The target is FHS56_000300, a UPF0102 family protein from Cytophagales. Its binding site runs along a helix that mixes nonpolar and charged side chains, and extends onto a strand and nearby loops.

Target sequence: MKKTSRQNGHRGEALAAAFLQQKGYRIEARNWRYGHYEIDLIARTGNLLVFVEVKSRRSTAFGFPEQFVSHAQAARIMEAAEAYILERAWCGNIRFDIIAIKLVSSGQHLIEHFEDVFS

The starting design is a helical minibinder of 94 residues: SIDERIDELKEITLELADRVDELEEENPDDPDVMRKLDRLGRELLRAMVRLIRIRRNSGREDDDDAEADLEEILEELEELEEEVEEIEREVRRQ

Predicted starting complex, target first:
Amino acid sequence: MKKTSRQNGHRGEALAAAFLQQKGYRIEARNWRYGHYEIDLIARTGNLLVFVEVKSRRSTAFGFPEQFVSHAQAARIMEAAEAYILERAWCGNIRFDIIAIKLVSSGQHLIEHFEDVFS
Amino acid sequence: SIDERIDELKEITLELADRVDELEEENPDDPDVMRKLDRLGRELLRAMVRLIRIRRNSGREDDDDAEADLEEILEELEELEEEVEEIEREVRRQ
């Protein structure tokens, strides 16, 4: 089956979503927008709502997920998460996660899930 | 109100995060300064999460408990601001 160039632009997000679903999360939203900011994935497991930033690399770059966004941008993404919480009247627990996907030369990938990265 | 207090503290947190990012951009080659800035930025993000949790819990917590939590966050932000100002003075003396 052939992939289009547009489908390759979201490969990391799709891998992260599948990874979370295999861990028992339900994907509540993808690419949820608030103003100029976008939350890559919003997932749920029981009484826990998880806001996920997905980082993927195809290249030989070796950055780890802690180098994703500026502190100010992360704080504004958190405001987008608050907008989601209020819009859905969510009263359960919340968590902010990072999923890092490293695409290796064979077309394979390595996934790391960093839970509760801003606590 | 609690909502107004939360909005004020979020504004302070966002402004400090902008200043931390600016200092990081201006001083990429000083490892001691960069380490301090990274810690400050992470503490600011923790403050944001706490403010989100307080607002989400509005009406489920005692207002006195929420006010105490907000005062604690304010004190932490004031300490963080003093550290940011010290670094700004150090960088701009050169």

The binder's first helix lies along the target from Ser70 to Glu82. Its second helix covers target Met78, Phe96 and Phe118 and reaches the loop around Cys91. Every residue named here with a number up to 60 is the binder's, and all higher numbers are the target's.

All structures and changes in binding come from computation, not measurement. Each mutant is compared with the parent sequence, meaning the best design so far.

## Asp21 and Arg55

Is the Asp21Ala/Arg55Ala mutant likely to gain or lose affinity? It is predicted to lose a great deal.

Binder Asp21 hydrogen-bonds to target Ser70, His71 and the backbone of Ala72. At the other end of that target helix, Arg55 forms a salt bridge with Glu82 and rests against Leu86. The alanines keep only glancing contact, and a new hydrogen bond from Asp38 to His71 apparently cannot compensate. Either substitution could be responsible, and neither is kept.

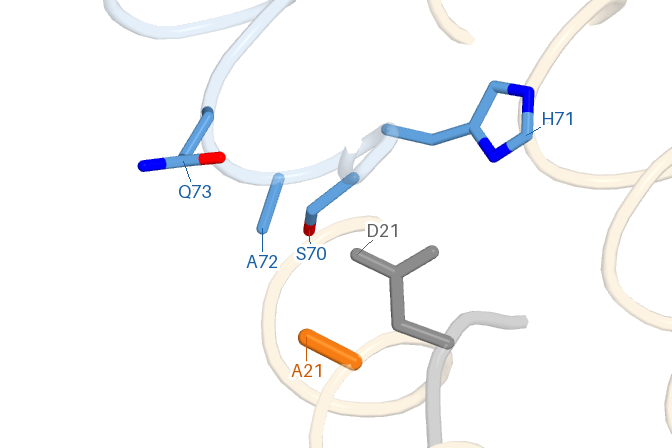
Asp21Ala beside target Ser70, His71 and Ala72, with the old side chain gray, the new one orange and target residues blue. Dashes in these pictures mark polar contacts in a single prediction; only those that persist from model to model count as bonds in the text.

## Ile52 and Arg55

Would you call Ile52Gln/Arg55Lys a favourable change for binding? No, it is predicted to be unfavourable.

Gln52 keeps the isoleucine's contacts with target Met78 and Glu82 and adds hydrogen bonds to Glu79 and the Met78 backbone. Lys55, though still positive, loses the Glu82 salt bridge and the Leu86 contact. That loss, or the cost of burying a polar amide, may outweigh the new bonds. The parent sequence stays.

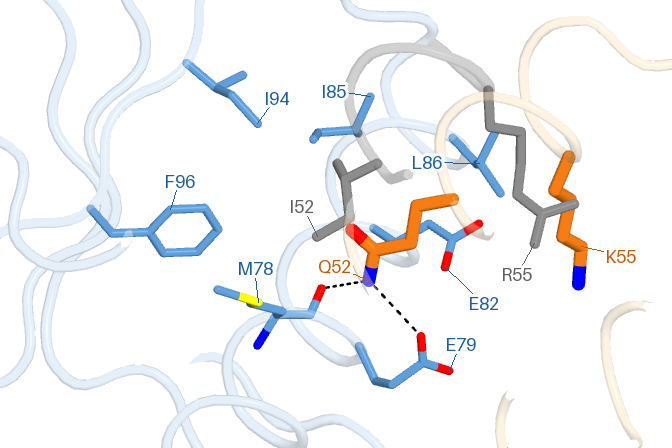
Ile52Gln/Arg55Lys with target Met78, Glu79, Glu82 and Leu86.

## Glu24 and Ile52

What would you expect Glu24Gln/Ile52Leu to do to binding strength? Probably nothing, according to the prediction.

Position 24 only grazes target His71 with either side chain. Leu52 leaves Met78 for Ile85 and Ile94 while staying against Glu82, and binder Arg53 loses its hydrogen bond to the Ile94 backbone. This looks like an even trade, and the mutant is not adopted.

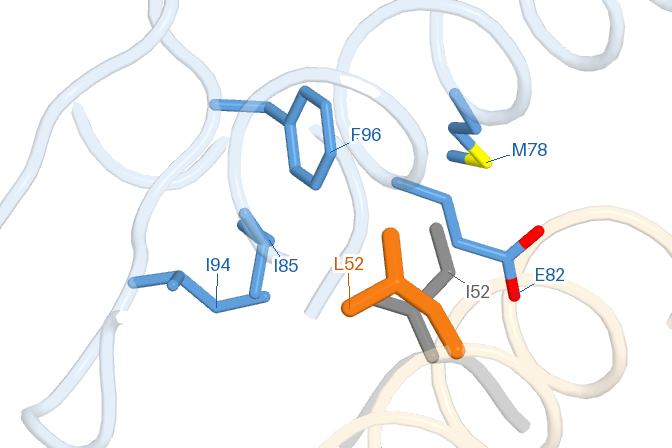
Ile52Leu among target Met78, Glu82, Ile85 and Ile94.

## Leu14 and Asp18

How does Leu14Tyr/Asp18Asn change binding? It leaves predicted binding about as it is.

Tyr14 lies against target Ala75 and Arg76, as the leucine does. Neutral Asn18 gives up the aspartate's salt bridge to Arg76. Position 14 thus seems to have room for a ring, and the bridge may be dispensable, although opposing effects could be cancelling. The parent sequence is unchanged.

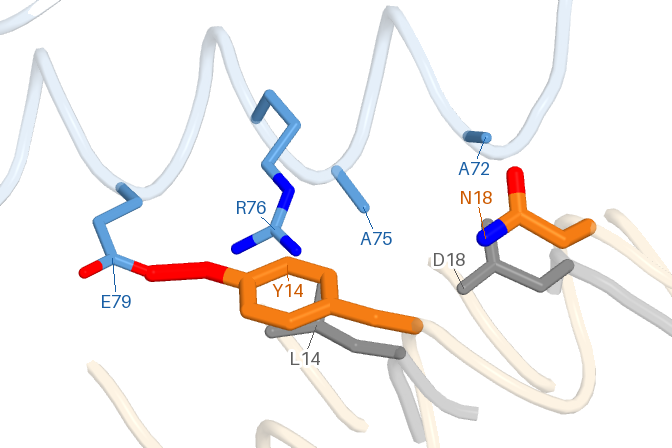
Leu14Tyr/Asp18Asn facing target Ala72, Ala75 and Arg76.

## Lys10 and Arg42

Is Lys10Gln/Arg42Gln likely to raise or lower affinity? Likely neither, as the computed affinity holds.

Binder Lys10 forms salt bridges with target Glu79 and Glu82, whereas Gln10 just hydrogen-bonds to Glu82. Position 42 remains at the fringe of the interface. Exposed salt bridges often contribute little because water competes for the charges, which may explain the tolerance. Neither substitution is carried forward.

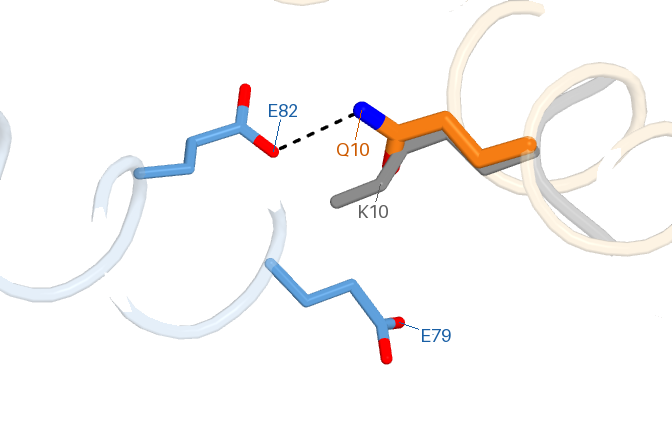
Lys10Gln next to target Glu79 and Glu82.

## Val20 and Met48

Could you say whether Val20His/Met48Lys favours binding? It is predicted to be strongly unfavourable.

In the parent sequence, Met48 covers target Ala75 and Met78, while Val20 brushes His71. The mutant cannot be placed reliably on the target, so its contacts are unknown. Pressing a lysine's charge against a nonpolar patch is a plausible cause, though the bulkier His20 may contribute. The pair is dropped.

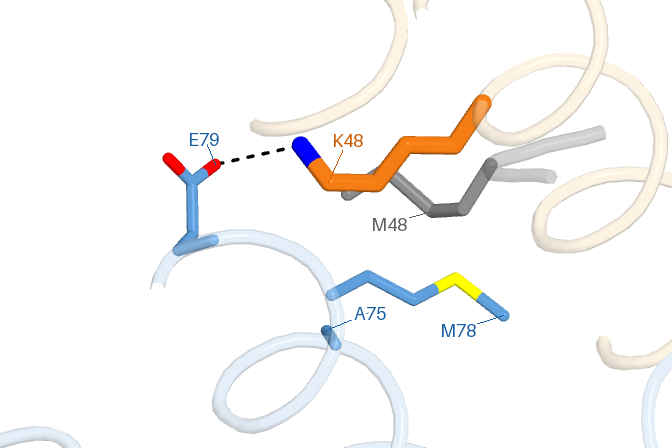
Met48Lys with target Ala75, Met78 and Glu79.

## Gly41 and Val49

What, if anything, should Gly41Tyr/Val49Tyr do to binding? It is expected to weaken it greatly.

Binder Val49 sits against target Met78 and Phe96, and Gly41 just reaches His71. No dependable bound arrangement emerges with the tyrosines. Large rings in place of small residues may crowd the interface or the binder's own helices, and both are discarded.

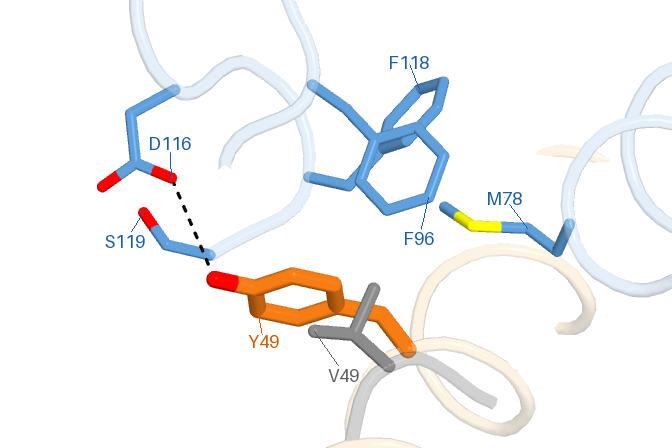
Val49Tyr near target Met78, Phe96 and Phe118.

## Asp18 and Arg42

How does Asp18Ser/Arg42Leu affect binding? It boosts predicted binding.

The contacts do not explain why. Ser18 loses the salt bridge to target Arg76 and only skims Ala72. Arg42 makes light contact with His71 and Val117, and Leu42 with His71 alone. The result does suggest again that the Arg76 bridge is expendable. Both substitutions enter the parent sequence.

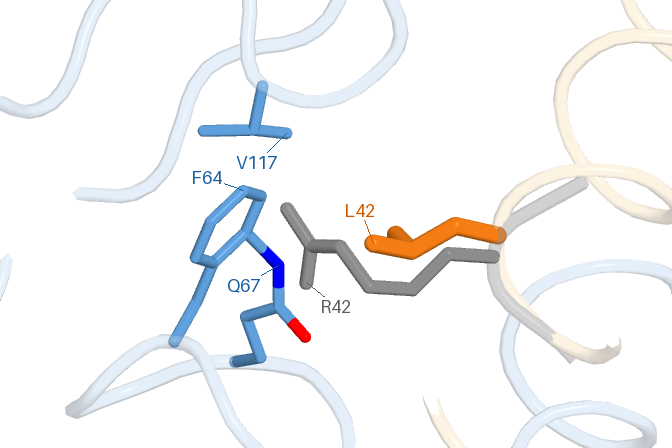
Arg42Leu with target Phe64, Gln67 and Val117.

## Val20 and Met34

Does Val20Lys/Met34Ile stand to gain or lose affinity? A large loss is predicted.

Lys20 turns the valine's faint contact with target His71 into packing and a hydrogen bond, but binder Asp21 loses its own bond to that histidine. The lysine may be displacing a more useful partner. Position 34 has no lasting target contact before or after, so any effect there is probably indirect. Neither substitution is kept.

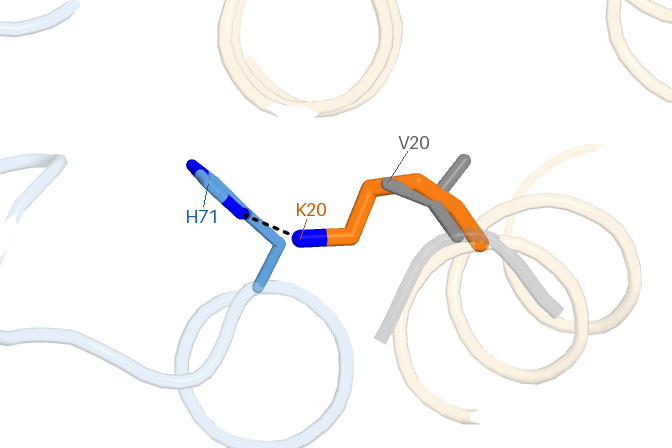
Val20Lys beside target His71.

## Glu24 and Ile52 revisited

With Ser18 and Leu42 in place, is Glu24Gln/Ile52Leu favourable for binding? The prediction is neutral once more.

Gln24 stays marginal. Leu52 again leaves target Met78 and keeps Glu82, this time reaching Phe96 as well as Ile85 and Ile94, while binder Val49 picks up Phe118. Touching more residues evidently need not mean a better fit. The parent sequence retains Glu24 and Ile52.

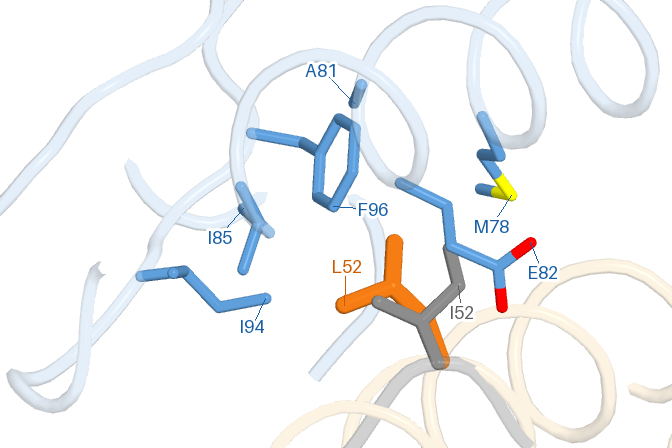
Ile52Leu with target Met78, Glu82, Ile85, Ile94 and Phe96.

## Asp21 and Ile52

What effect would you expect from Asp21Ser/Ile52Val? It probably weakens binding severely, going by the prediction.

The mutant has no trustworthy placement on the target. Serine lacks the charge and reach with which Asp21 engages Ser70, His71 and Ala72, and valine offers less surface than Ile52 to Met78 and Glu82. Either shortening might matter, and the pair is set aside.

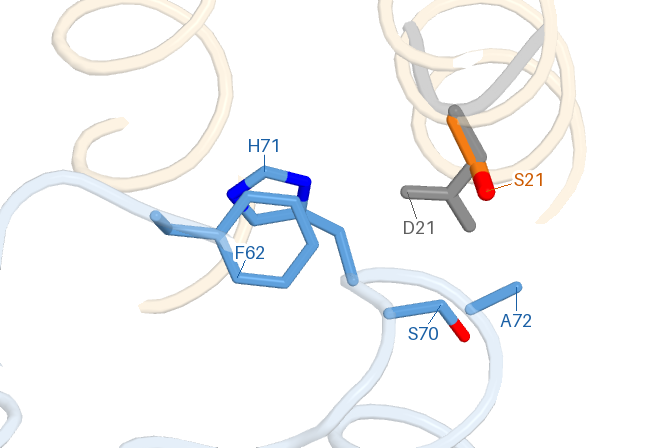
Asp21Ser laid onto the parent sequence's pose, near target Ser70, His71 and Ala72.

## Leu14 and Arg55

How does binding respond to Leu14Gln/Arg55Lys? Modelled binding erodes.

Gln14 exchanges the leucine's nonpolar contact with target Ala75 for a hydrogen bond to the Ala72 backbone. Lys55 touches Glu82 but again makes no salt bridge and misses Leu86, and binder Lys10 lets go of Glu79. Positive charge alone seems a poor stand-in for arginine, though Gln14 may share the blame. The parent sequence stands.

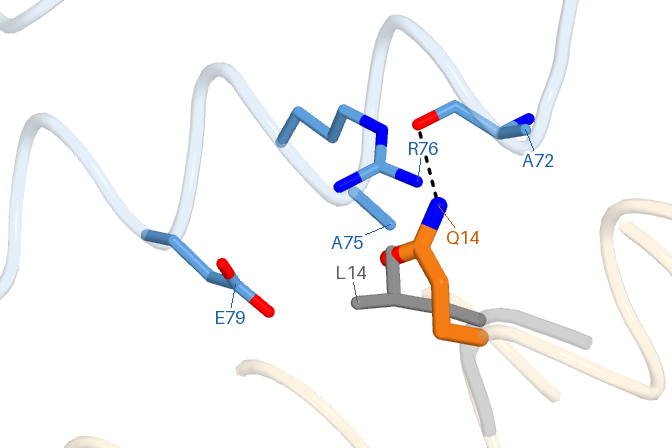
Leu14Gln facing target Ala72, Ala75 and Glu79.

## Asp21 and Leu51

Is affinity likely to rise or fall with Asp21Glu/Leu51Pro? It is predicted to fall sharply.

No reliable complex is obtained. Binder Leu51 hardly meets target Glu82, but proline lacks a backbone amide hydrogen and could disrupt the second helix. Glu21 keeps the aspartate's charge but may overshoot its partners around His71. With proline present, the glutamate cannot be judged separately, and both are dropped.

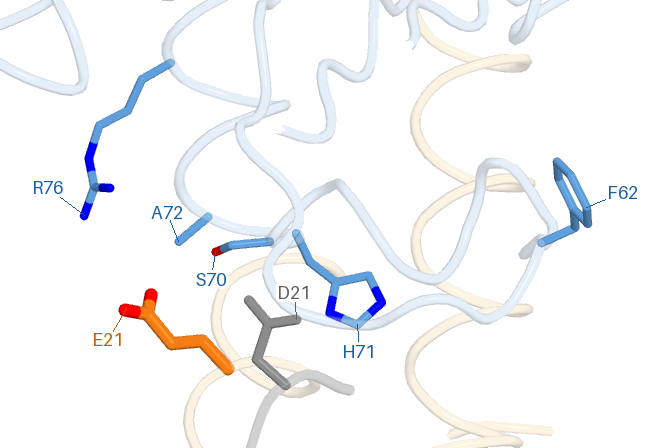
Asp21Glu with target Ser70, His71 and Ala72.

## Arg55 and Arg56

Would Arg55Tyr/Arg56Ile be a favourable change? No, its computed effect on binding is unfavourable.

Tyr55 still lies against target Glu82 and Leu86, but without the salt bridge. Ile56 keeps Ile85 while losing Trp90 and the hydrogen bond to the Gly92 backbone. Since much of the packing survives, the arginines' polar tips may be what is missed. Both arginines stay.

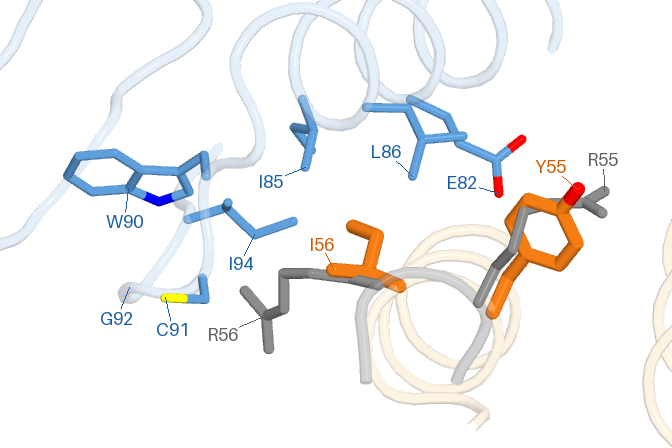
Arg55Tyr/Arg56Ile beside target Glu82, Ile85, Leu86, Trp90 and Gly92.

## Leu45 and Arg55

What might Leu45Glu/Arg55Glu do to the strength of binding? It is expected to weaken it drastically.

Binder Leu45 nestles among target His71, Ala74, Ala75, Met78 and Phe118, a largely nonpolar setting where a carboxylate would be costly to bury. Glu55 would put a negative charge beside Glu82, replacing attraction with repulsion. Both explanations are inferences, since the mutant's position on the target is uncertain. It is not carried forward.

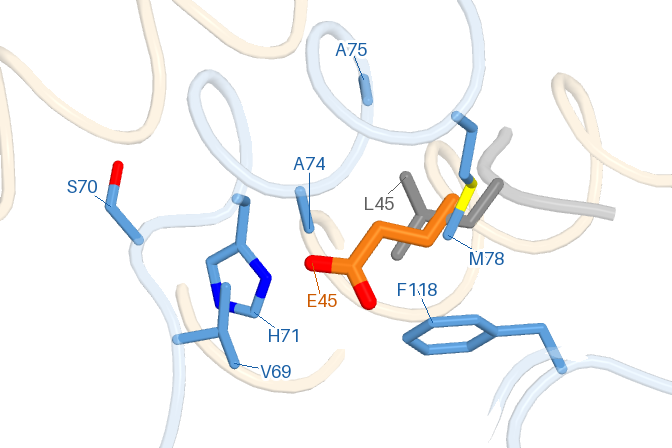
Leu45Glu among target His71, Ala74, Ala75, Met78 and Phe118.

## Leu14 and Ala17

How does Leu14Phe/Ala17Val alter binding? It is predicted to boost it.

Leu14 in the parent sequence rests only on target Ala75, whereas Phe14 spreads across Ala75, Arg76 and Glu79. Val17 keeps the alanine's contacts with His71 and Ala72 using a larger side chain. Fuller nonpolar coverage of the target helix may explain the gain, but neither substitution is tested alone, and the earlier mutant with a tyrosine ring at 14 is merely neutral. Both are kept.

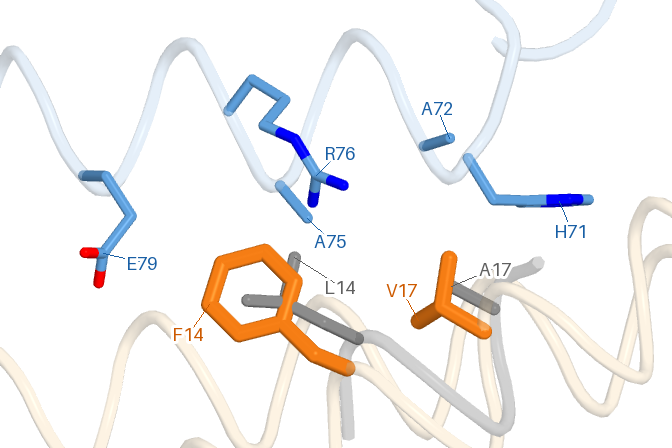
Leu14Phe/Ala17Val against target His71, Ala72, Ala75, Arg76 and Glu79.

## What this target wants from a binder

The best design overall carries Leu14Phe/Ala17Val/Asp18Ser/Arg42Leu. Its interface is modelled with confidence, and it is predicted to bind better than the starting design.

Final sequence: SIDERIDELKEITFELVSRVDELEEENPDDPDVMRKLDRLGLELLRAMVRLIRIRRNSGREDDDDAEADLEEILEELEELEEEVEEIEREVRRQ

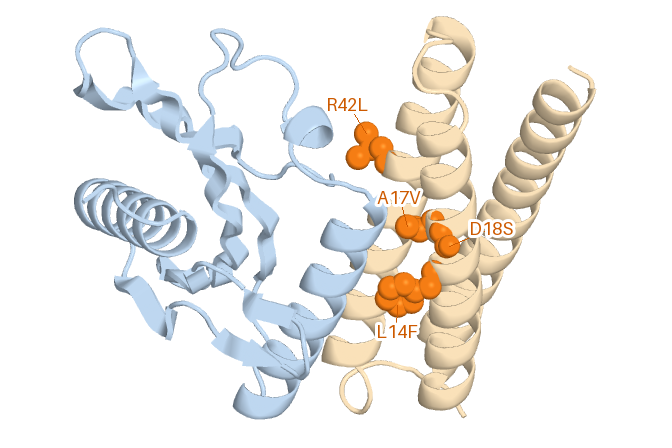
The whole final complex, with the target pale blue, the binder pale orange and side chains that differ from the start as orange spheres.

The predictions favour a nonpolar centre, with binder Leu45, Met48, Val49 and Ile52 gathered around target Met78, and leucine tolerated at 52. Alongside it they favour Phe14 with Val17 on the target helix, and Ser18 with Leu42, the latter meeting target Phe118 in the final complex.

They also favour keeping polar anchors at both ends. Binder Asp21 meets the start of the target helix at His71 and Ala72, where free backbone amides typically suit a carboxylate. Arg55 pairs with target Glu82 and leans on Leu86, while Arg56 reaches the Gly92 backbone. Every mutant that replaces Asp21 or Arg55 fares worse, though always with a second substitution present. The salt bridges from Lys10 and Asp18 appear easier to give up.

The predictions argue against charges in the nonpolar centre, tyrosines at 41 and 49 together, large polar residues at 20 and proline within the second helix, with each warning drawn from paired substitutions. They also give little reason to add a hydrogen bond at the expense of existing packing or an anchor.